Side-chain changes in a nanobody designed against Immunity protein 8

The starting design was a 113-residue nanobody (VHH) that sat against a largely helical face of Immunity protein 8 from Flavobacteriaceae, whose sequence here may represent a single domain. All structures and outcomes below are model predictions, not experimental results. Residues are numbered sequentially along each chain, not by an antibody scheme.

Target: MEFIIDIKLNLKFTLENGFEISETKDFGMAQFCLLKYPILDLEIWKDRFDYNAIIAYNEEKYNVIHIANFLNDKEIKYSFFDFGFETREIDAKRFLTQLDQIIRVEFDKILEFLFIISPQKQNDFDRYCEETNAKLKGW

Starting design: DVQLVESGGGLVQPGGSLRLSCAASESTFSGKTAAWYRQGPGEQRELVAVIFPSGAIHYADSVKGRFTISRDNAKNMVYLLMSNLRPEDTAVYYCNRGVLNPWGQGTQVTVSS

This is the structural model for those sequences.
Amino acid sequence: MEFIIDIKLNLKFTLENGFEISETKDFGMAQFCLLKYPILDLEIWKDRFDYNAIIAYNEEKYNVIHIANFLNDKEIKYSFFDFGFETREIDAKRFLTQLDQIIRVEFDKILEFLFIISPQKQNDFDRYCEETNAKLKGW
Amino acid sequence: DVQLVESGGGLVQPGGSLRLSCAASESTFSGKTAAWYRQGPGEQRELVAVIFPSGAIHYADSVKGRFTISRDNAKNMVYLLMSNLRPEDTAVYYCNRGVLNPWGQGTQVTVSS
Repeated sequence: MEFIIDIKLNLKFTLENGFEISETKDFGMAQFCLLKYPILDLEIWKDRFDYNAIIAYNEEKYNVIHIANFLNDKEIKYSFFDFGFETREIDAKRFLTQLDQIIRVEFDKILEFLFIISPQKQNDFDRYCEETNAKLKGW
Repeated sequence: DVQLVESGGGLVQPGGSLRLSCAASESTFSGKTAAWYRQGPGEQRELVAVIFPSGAIHYADSVKGRFTISRDNAKNMVYLLMSNLRPEDTAVYYCNRGVLNPWGQGTQVTVSS
């Protein structure tokens, strides 16, 4: 319930520009919201204090923060919200505000990547994700 | 807030052709993604064609080989040339500039004998 209210308040650009809430689920300690866009789905997950957004396109799934950073010269331009870094009090607002910014700023690049992806680009992206996750876990 | 105005729709027989136009009033298509979407009766809105700033083009499978998207940056126009029209192409057609603009009123295309 609270998470869906935060989505409506903090994904304003996204919801005003073609994404529609289609489904919400509450699994107790995890919450899920599905947004539909004409050619892809955007899955929004909250698992306690971890937050993720996933694009589902053509039976493939892509972490939105990873793809946005990958397409910006593989720099960590956008912060991750699933490793508990630096902010114990991180909340849905910071995650969703950034997600709304990613949609506003990066969506055209993301669409082009999805439509023109090749096996080589897929492998490069997967490797980038694995390396980036290893760094963030920094054990 | 950019207004996009679609035009060129109408009634056409199966096998016919139409050219849709999209004009932007206060902004440019140059350097932006441009797309055509459509929504048929009782259906969800679907992507028809998109042209990216790189010049890359993508078409929905249902229109591939029959429709052509193009852009004229000097005139700030985007076009959709529709050939060999079928009854299932009947829809309201919308142009859009990525996800930056609200949907307009669209232009009706009706393919009927």

The binder's CDR2 lay along a target helix, with V50, F52, A56 and H58 covering the target's L111, E112, F115 and I116, and S54 hydrogen-bonded to E112. In CDR1, T33 hydrogen-bonded to the target's D108. In CDR3, V99 rested on the target's Y37 and F107, and L100 on its F13. In the framework, L47 met the target's I39 and F115, and the binder's Y37 hydrogen-bonded to the target's Y37. Each candidate was compared with the parent sequence, the best design up to that point. All changes were in the binder.

The predicted effect of P102E, in CDR3, on binding was essentially null. The proline had only grazed the target's N17, and the glutamate found no steady partner, consistent with a peripheral position. The binder's T33 also lost its packing against the target's D108. The parent sequence was kept.

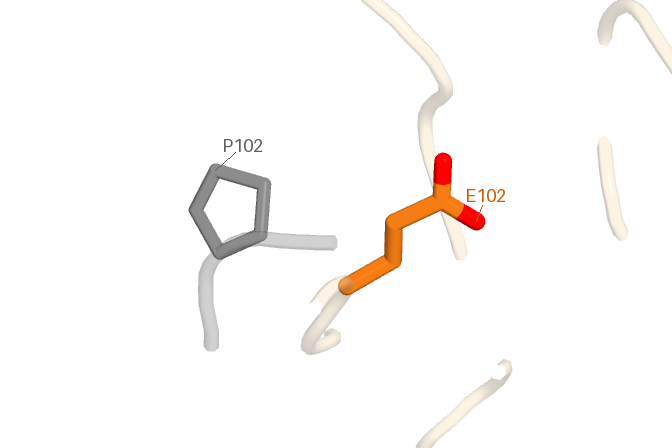
P102E, with the old binder overlaid on the new pose and no target residue near enough to draw; close-ups show old side chains in gray, new ones in orange and target residues in blue. Here and below, any dashes link polar atoms that lie close in one sampled model; only those that persist from model to model count as bonds in the text.

As far as binding the target went, T33V with S54D was predicted to be detrimental. The two original hydroxyls had hydrogen-bonded to the target's D108 and E112, and the candidate could not be placed reliably. Valine has no hydroxyl and aspartate could repel E112, so either change may have been responsible. Neither was kept.

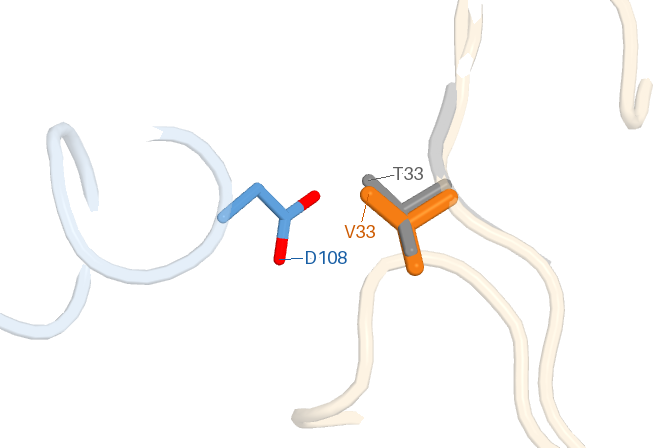
T33V beside the target's D108.

When A56T was put into CDR2, predicted affinity rose sharply. Alanine had rested on the target's I116, whereas threonine packed against E112 and hydrogen-bonded to it. The backbone of the binder's V99 also gained a hydrogen bond to the target's Y37. A second hydroxyl on the E112 carboxylate, alongside the binder's S54, plausibly helped anchor the loop. This candidate became the parent sequence.

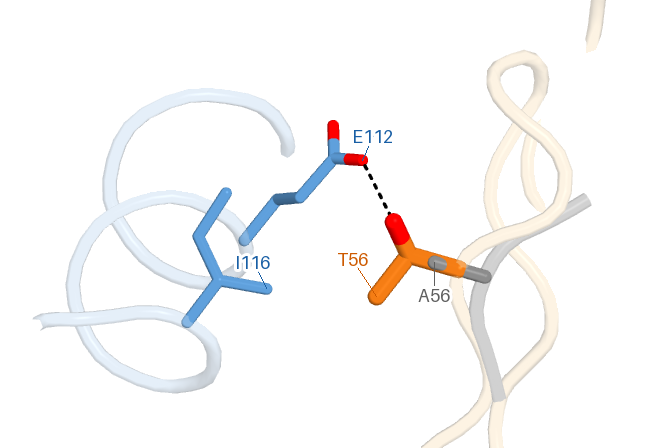
A56T with the target's E112 and I116.

The predicted effect of T56V with L100Q was unfavorable. Valine, similar in shape to threonine but nonpolar, gave up the target's E112 for I116. L100 had been nestled among the target's F13, Y37, I103 and F107, while glutamine only brushed F13, N17 and R104. The binder's V99 lost contacts too. The pair, which removed both a hydrogen bond and hydrophobic packing, was dropped.

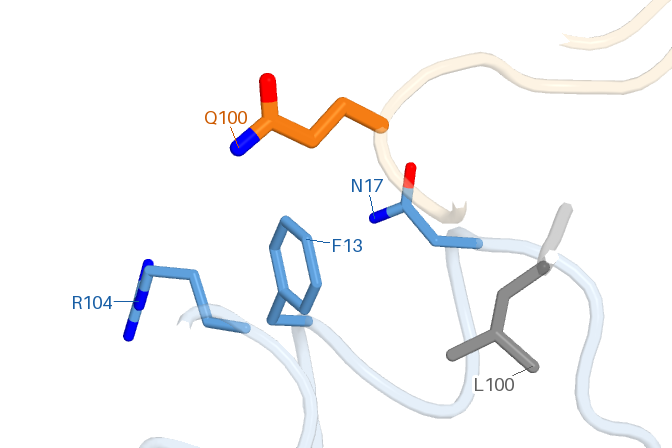
L100Q with the target's F13, N17 and R104, the old binder overlaid on the new pose.

For target binding, S54N was predicted to be strongly detrimental. Serine had hydrogen-bonded to the target's E112, and with asparagine no reliable pose emerged. Because an amide can also donate a hydrogen bond, size or geometry may have been the difficulty. Serine stayed.

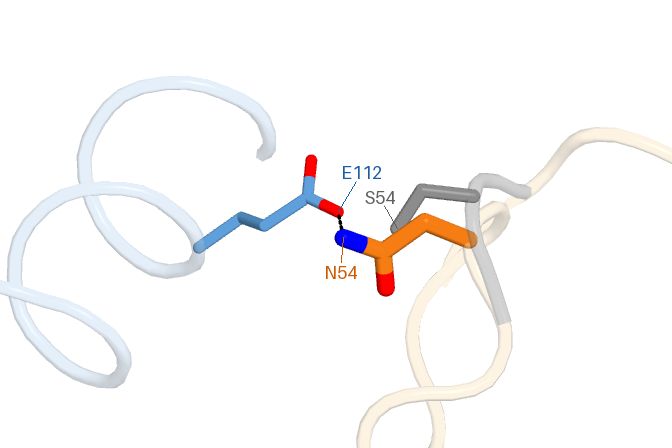
S54N beside the target's E112.

With G98L and V99L placed together in CDR3, predicted affinity rose. Glycine had scarcely reached the target's D108. L98 now packed against F107, D108 and L111 and made a backbone hydrogen bond to the target's Y37, largely taking over the role of V99. L99 moved onto the target's F13, N17, F19, I103 and F107, and the binder's L100 withdrew from that patch. The two leucines appeared to cover the hydrophobic surface more fully, although their contributions could not be separated. Both entered the parent sequence.

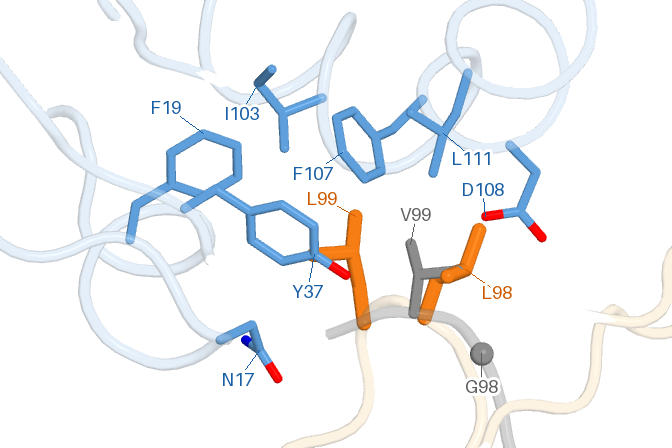
G98L and V99L with the target's N17, F19, Y37, I103, F107, D108 and L111, the old binder overlaid on the new pose.

The predicted effect of S54N with L100N was strongly unfavorable. This time N54 kept the hydrogen bond to the target's E112, although the binder's T56 no longer packed against that residue. Position 100 skimmed the target's N17 before and after. These small differences did not explain so large a decline, though it echoed the result for S54N alone. Both changes were discarded.

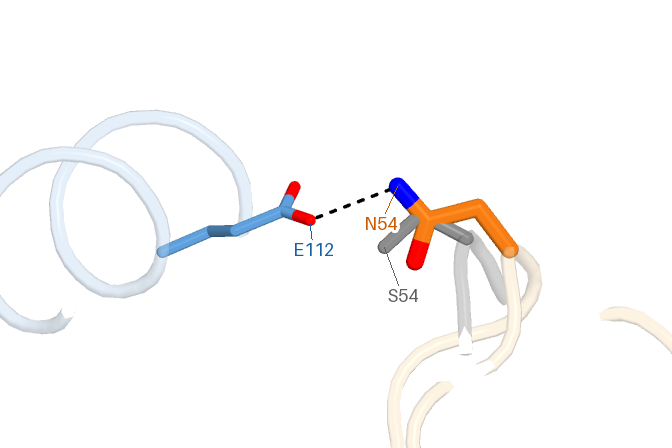
S54N and the target's E112.

As for binding, F52A with S54E was predicted to be highly detrimental. F52 had spanned the target's D108, L111, E112 and F115, and S54 had bonded to E112. The candidate had no dependable pose. Removing the ring and bringing a negative charge toward an acidic helix were both plausible causes, and the parent sequence stood.

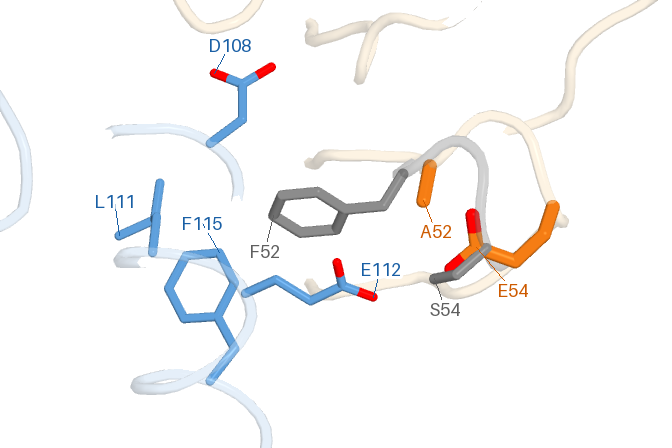
F52A and S54E overlaid on the earlier design's pose, with the target's D108, L111, E112 and F115.

When T56R and L99M were introduced, predicted affinity fell steeply. Arginine replaced threonine's hydrogen bond to the target's E112 with a salt bridge and also reached I116. Methionine kept most of leucine's partners but exchanged the target's I103 for Y37. Two long, flexible side chains may have fitted less snugly, and the salt bridge was not enough to offset the loss. Neither was carried forward.

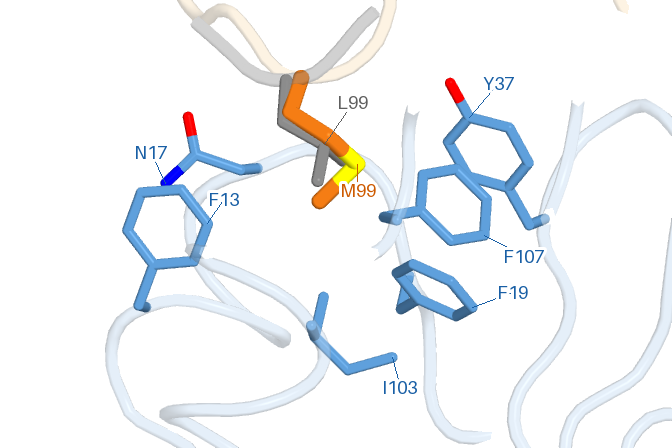
L99M with the target's F13, N17, F19, Y37, I103 and F107.

The predicted effect of L99A was strongly unfavorable. Leucine's packing against the target's F13, N17, F19, I103 and F107 disappeared. Alanine touched the target's Y37 and formed a backbone hydrogen bond with G18, while the binder's L100 settled against N17. These gains evidently could not make up for vacating the hydrophobic patch, and leucine was retained.

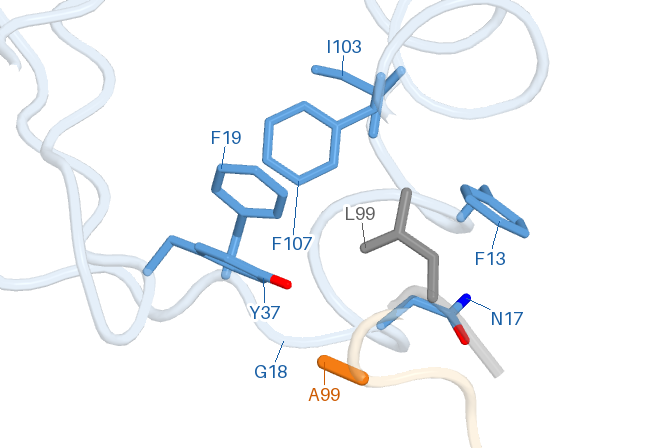
L99A with the target's F13, N17, G18, F19, Y37, I103 and F107.

In terms of binding, F52H was predicted to be highly detrimental. Histidine still lay against the target's E112 and F115 but lost D108 and L111. Its smaller, more polar ring probably covered the helix less well, so phenylalanine stayed.

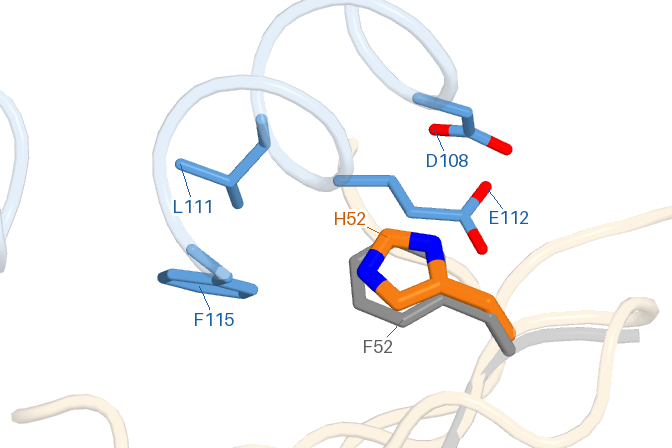
F52H with the target's D108, L111, E112 and F115.

When T56S was put into the binder, predicted affinity fell. Serine both hydrogen-bonded to and packed against the target's E112, as threonine had, so the contacts offered no explanation. Threonine's methyl group may help orient the hydroxyl. The change was not kept.

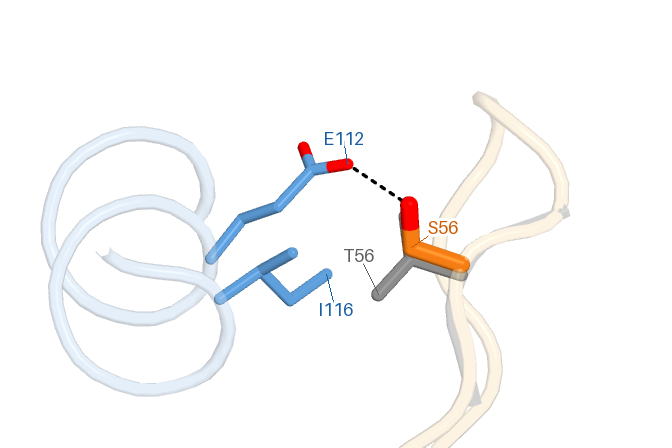
T56S with the target's E112 and I116.

The predicted effect of L98Y was strongly unfavorable. Tyrosine only grazed the target's D108, losing leucine's packing on F107 and L111 and its backbone bond to the target's Y37. The binder's L99 shifted from F13, N17 and I103 toward D108 and L111, and L100 returned to F13. The bulky, polar-tipped ring apparently did not fit, displacing the loop. It was rejected.

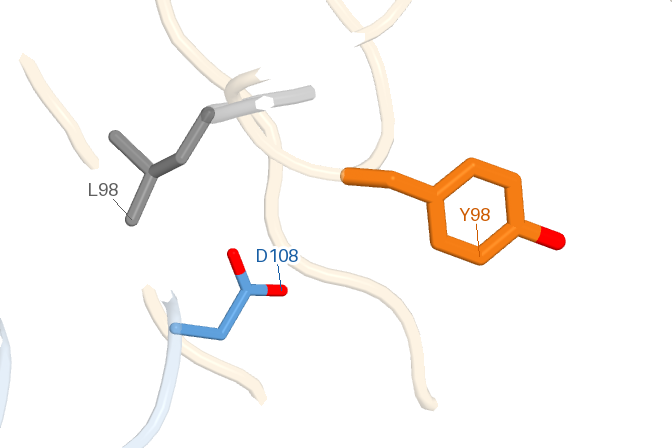
L98Y with the target's D108, the old binder overlaid on the new pose.

As far as binding went, L98F was predicted to be detrimental. Phenylalanine stayed on the target's F107 and L111 and reached I39, but lost D108 and the backbone bond to the target's Y37. The binder's L47 picked up the target's F115, while hydrogen bonds from the binder's Y37 and N101 to the target's Y37 and N17, respectively, disappeared. This ring seemed easier to accommodate than tyrosine's, yet still disturbed its surroundings. Leucine remained.

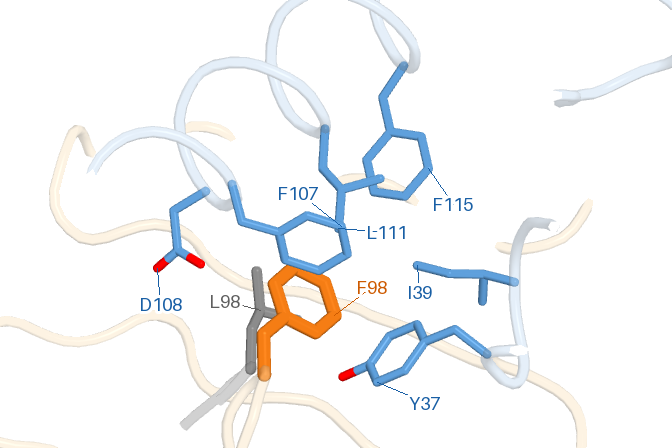
L98F with the target's Y37, I39, F107, D108, L111 and F115.

With H58Y and L99T in the binder, predicted affinity dropped sharply. Tyrosine in CDR2 lay against the target's F115, as histidine had, while threonine kept only F13 and F107 of leucine's partners. The binder's V50 lost the target's F115, and N101 lost its backbone bond to N17. Shortening position 99 was a likely cause, given L99A, but H58Y was not tested alone. Both were dropped.

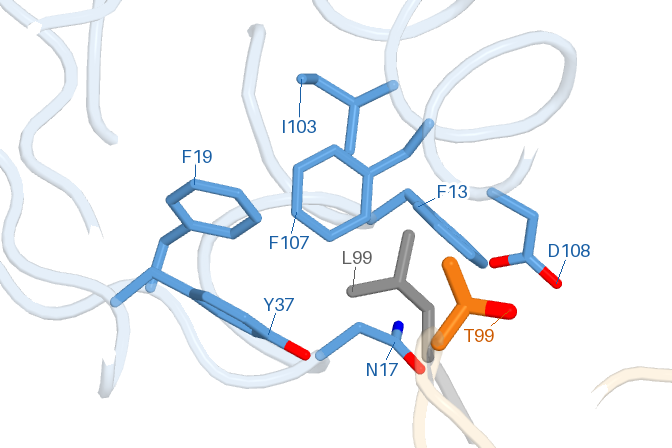
L99T with the target's F13, N17, F19, Y37, I103, F107 and D108.

The predicted effect of T33I with S54P was strongly unfavorable. The candidate lacked the hydroxyls that had bonded to the target's D108 and E112, and no trustworthy pose was found. Proline may also have distorted CDR2. The parent sequence was unchanged.

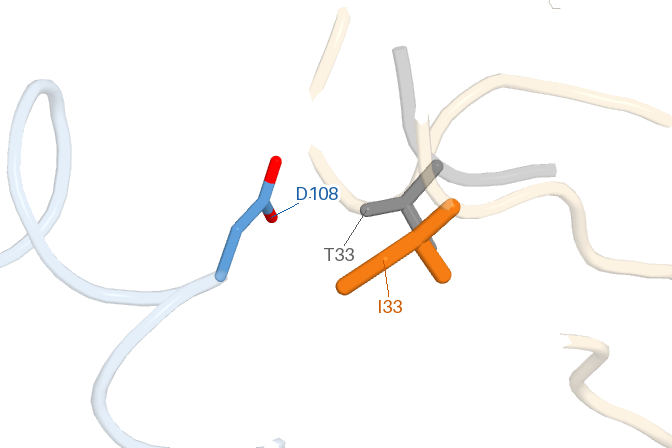
T33I beside the target's D108.

For target binding, L100Y was predicted to be beneficial. Like leucine, tyrosine made only glancing contact with the target's N17. The binder's L99 gained packing against the target's Y37, while L98 lost its backbone bond to that residue. The benefit may have come indirectly from a resettling of CDR3, but the contacts did not establish this. The change was kept.

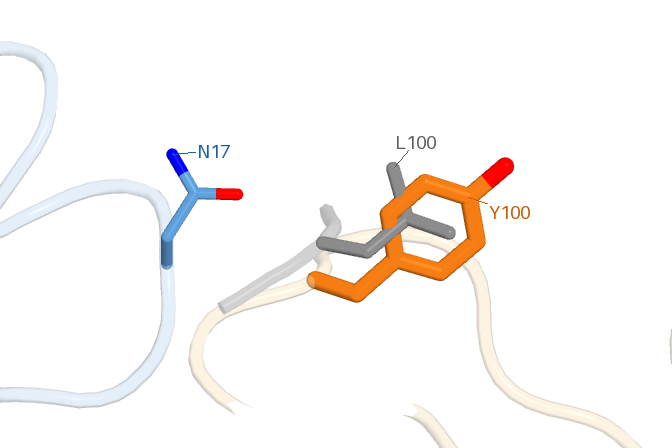
L100Y beside the target's N17.

This candidate was the best overall. It carried A56T, G98L, V99L and L100Y, had a confidently modelled interface, and was predicted to bind far better than the starting design.

Final design: DVQLVESGGGLVQPGGSLRLSCAASESTFSGKTAAWYRQGPGEQRELVAVIFPSGTIHYADSVKGRFTISRDNAKNMVYLLMSNLRPEDTAVYYCNRLLYNPWGQGTQVTVSS

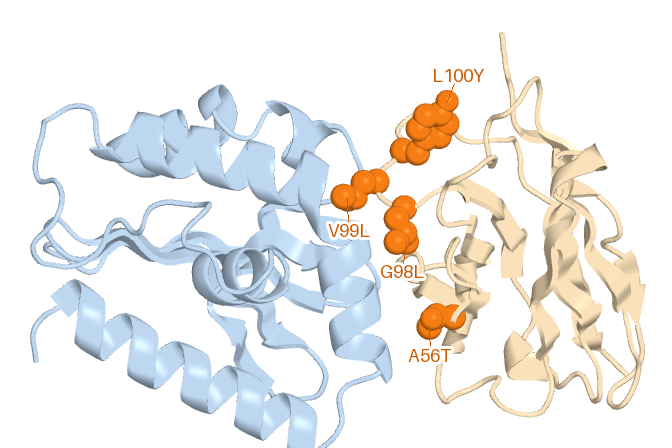
The final complex, with the target in pale blue, the binder in pale orange and side chains that differ from the start as orange spheres.

The predictions favored a binder that paired short hydroxyl side chains with the target's acidic residues: T33 with D108, and S54 and T56 with E112. They favored phenylalanine at 52 across the target's L111 and F115, flanked by the binder's V50 and H58. In CDR3 they favored leucine at 98 against the target's F107 and L111, leucine at 99 against F13, F19, I103 and F107, and tyrosine at 100 despite its minimal contact. They disfavored aromatic rings at 98, alanine at 99, histidine at 52, serine at 56 and asparagine at 54. Every candidate that replaced S54 was predicted to bind less well, including those that put an acidic side chain near the target's E112, although most carried a second change.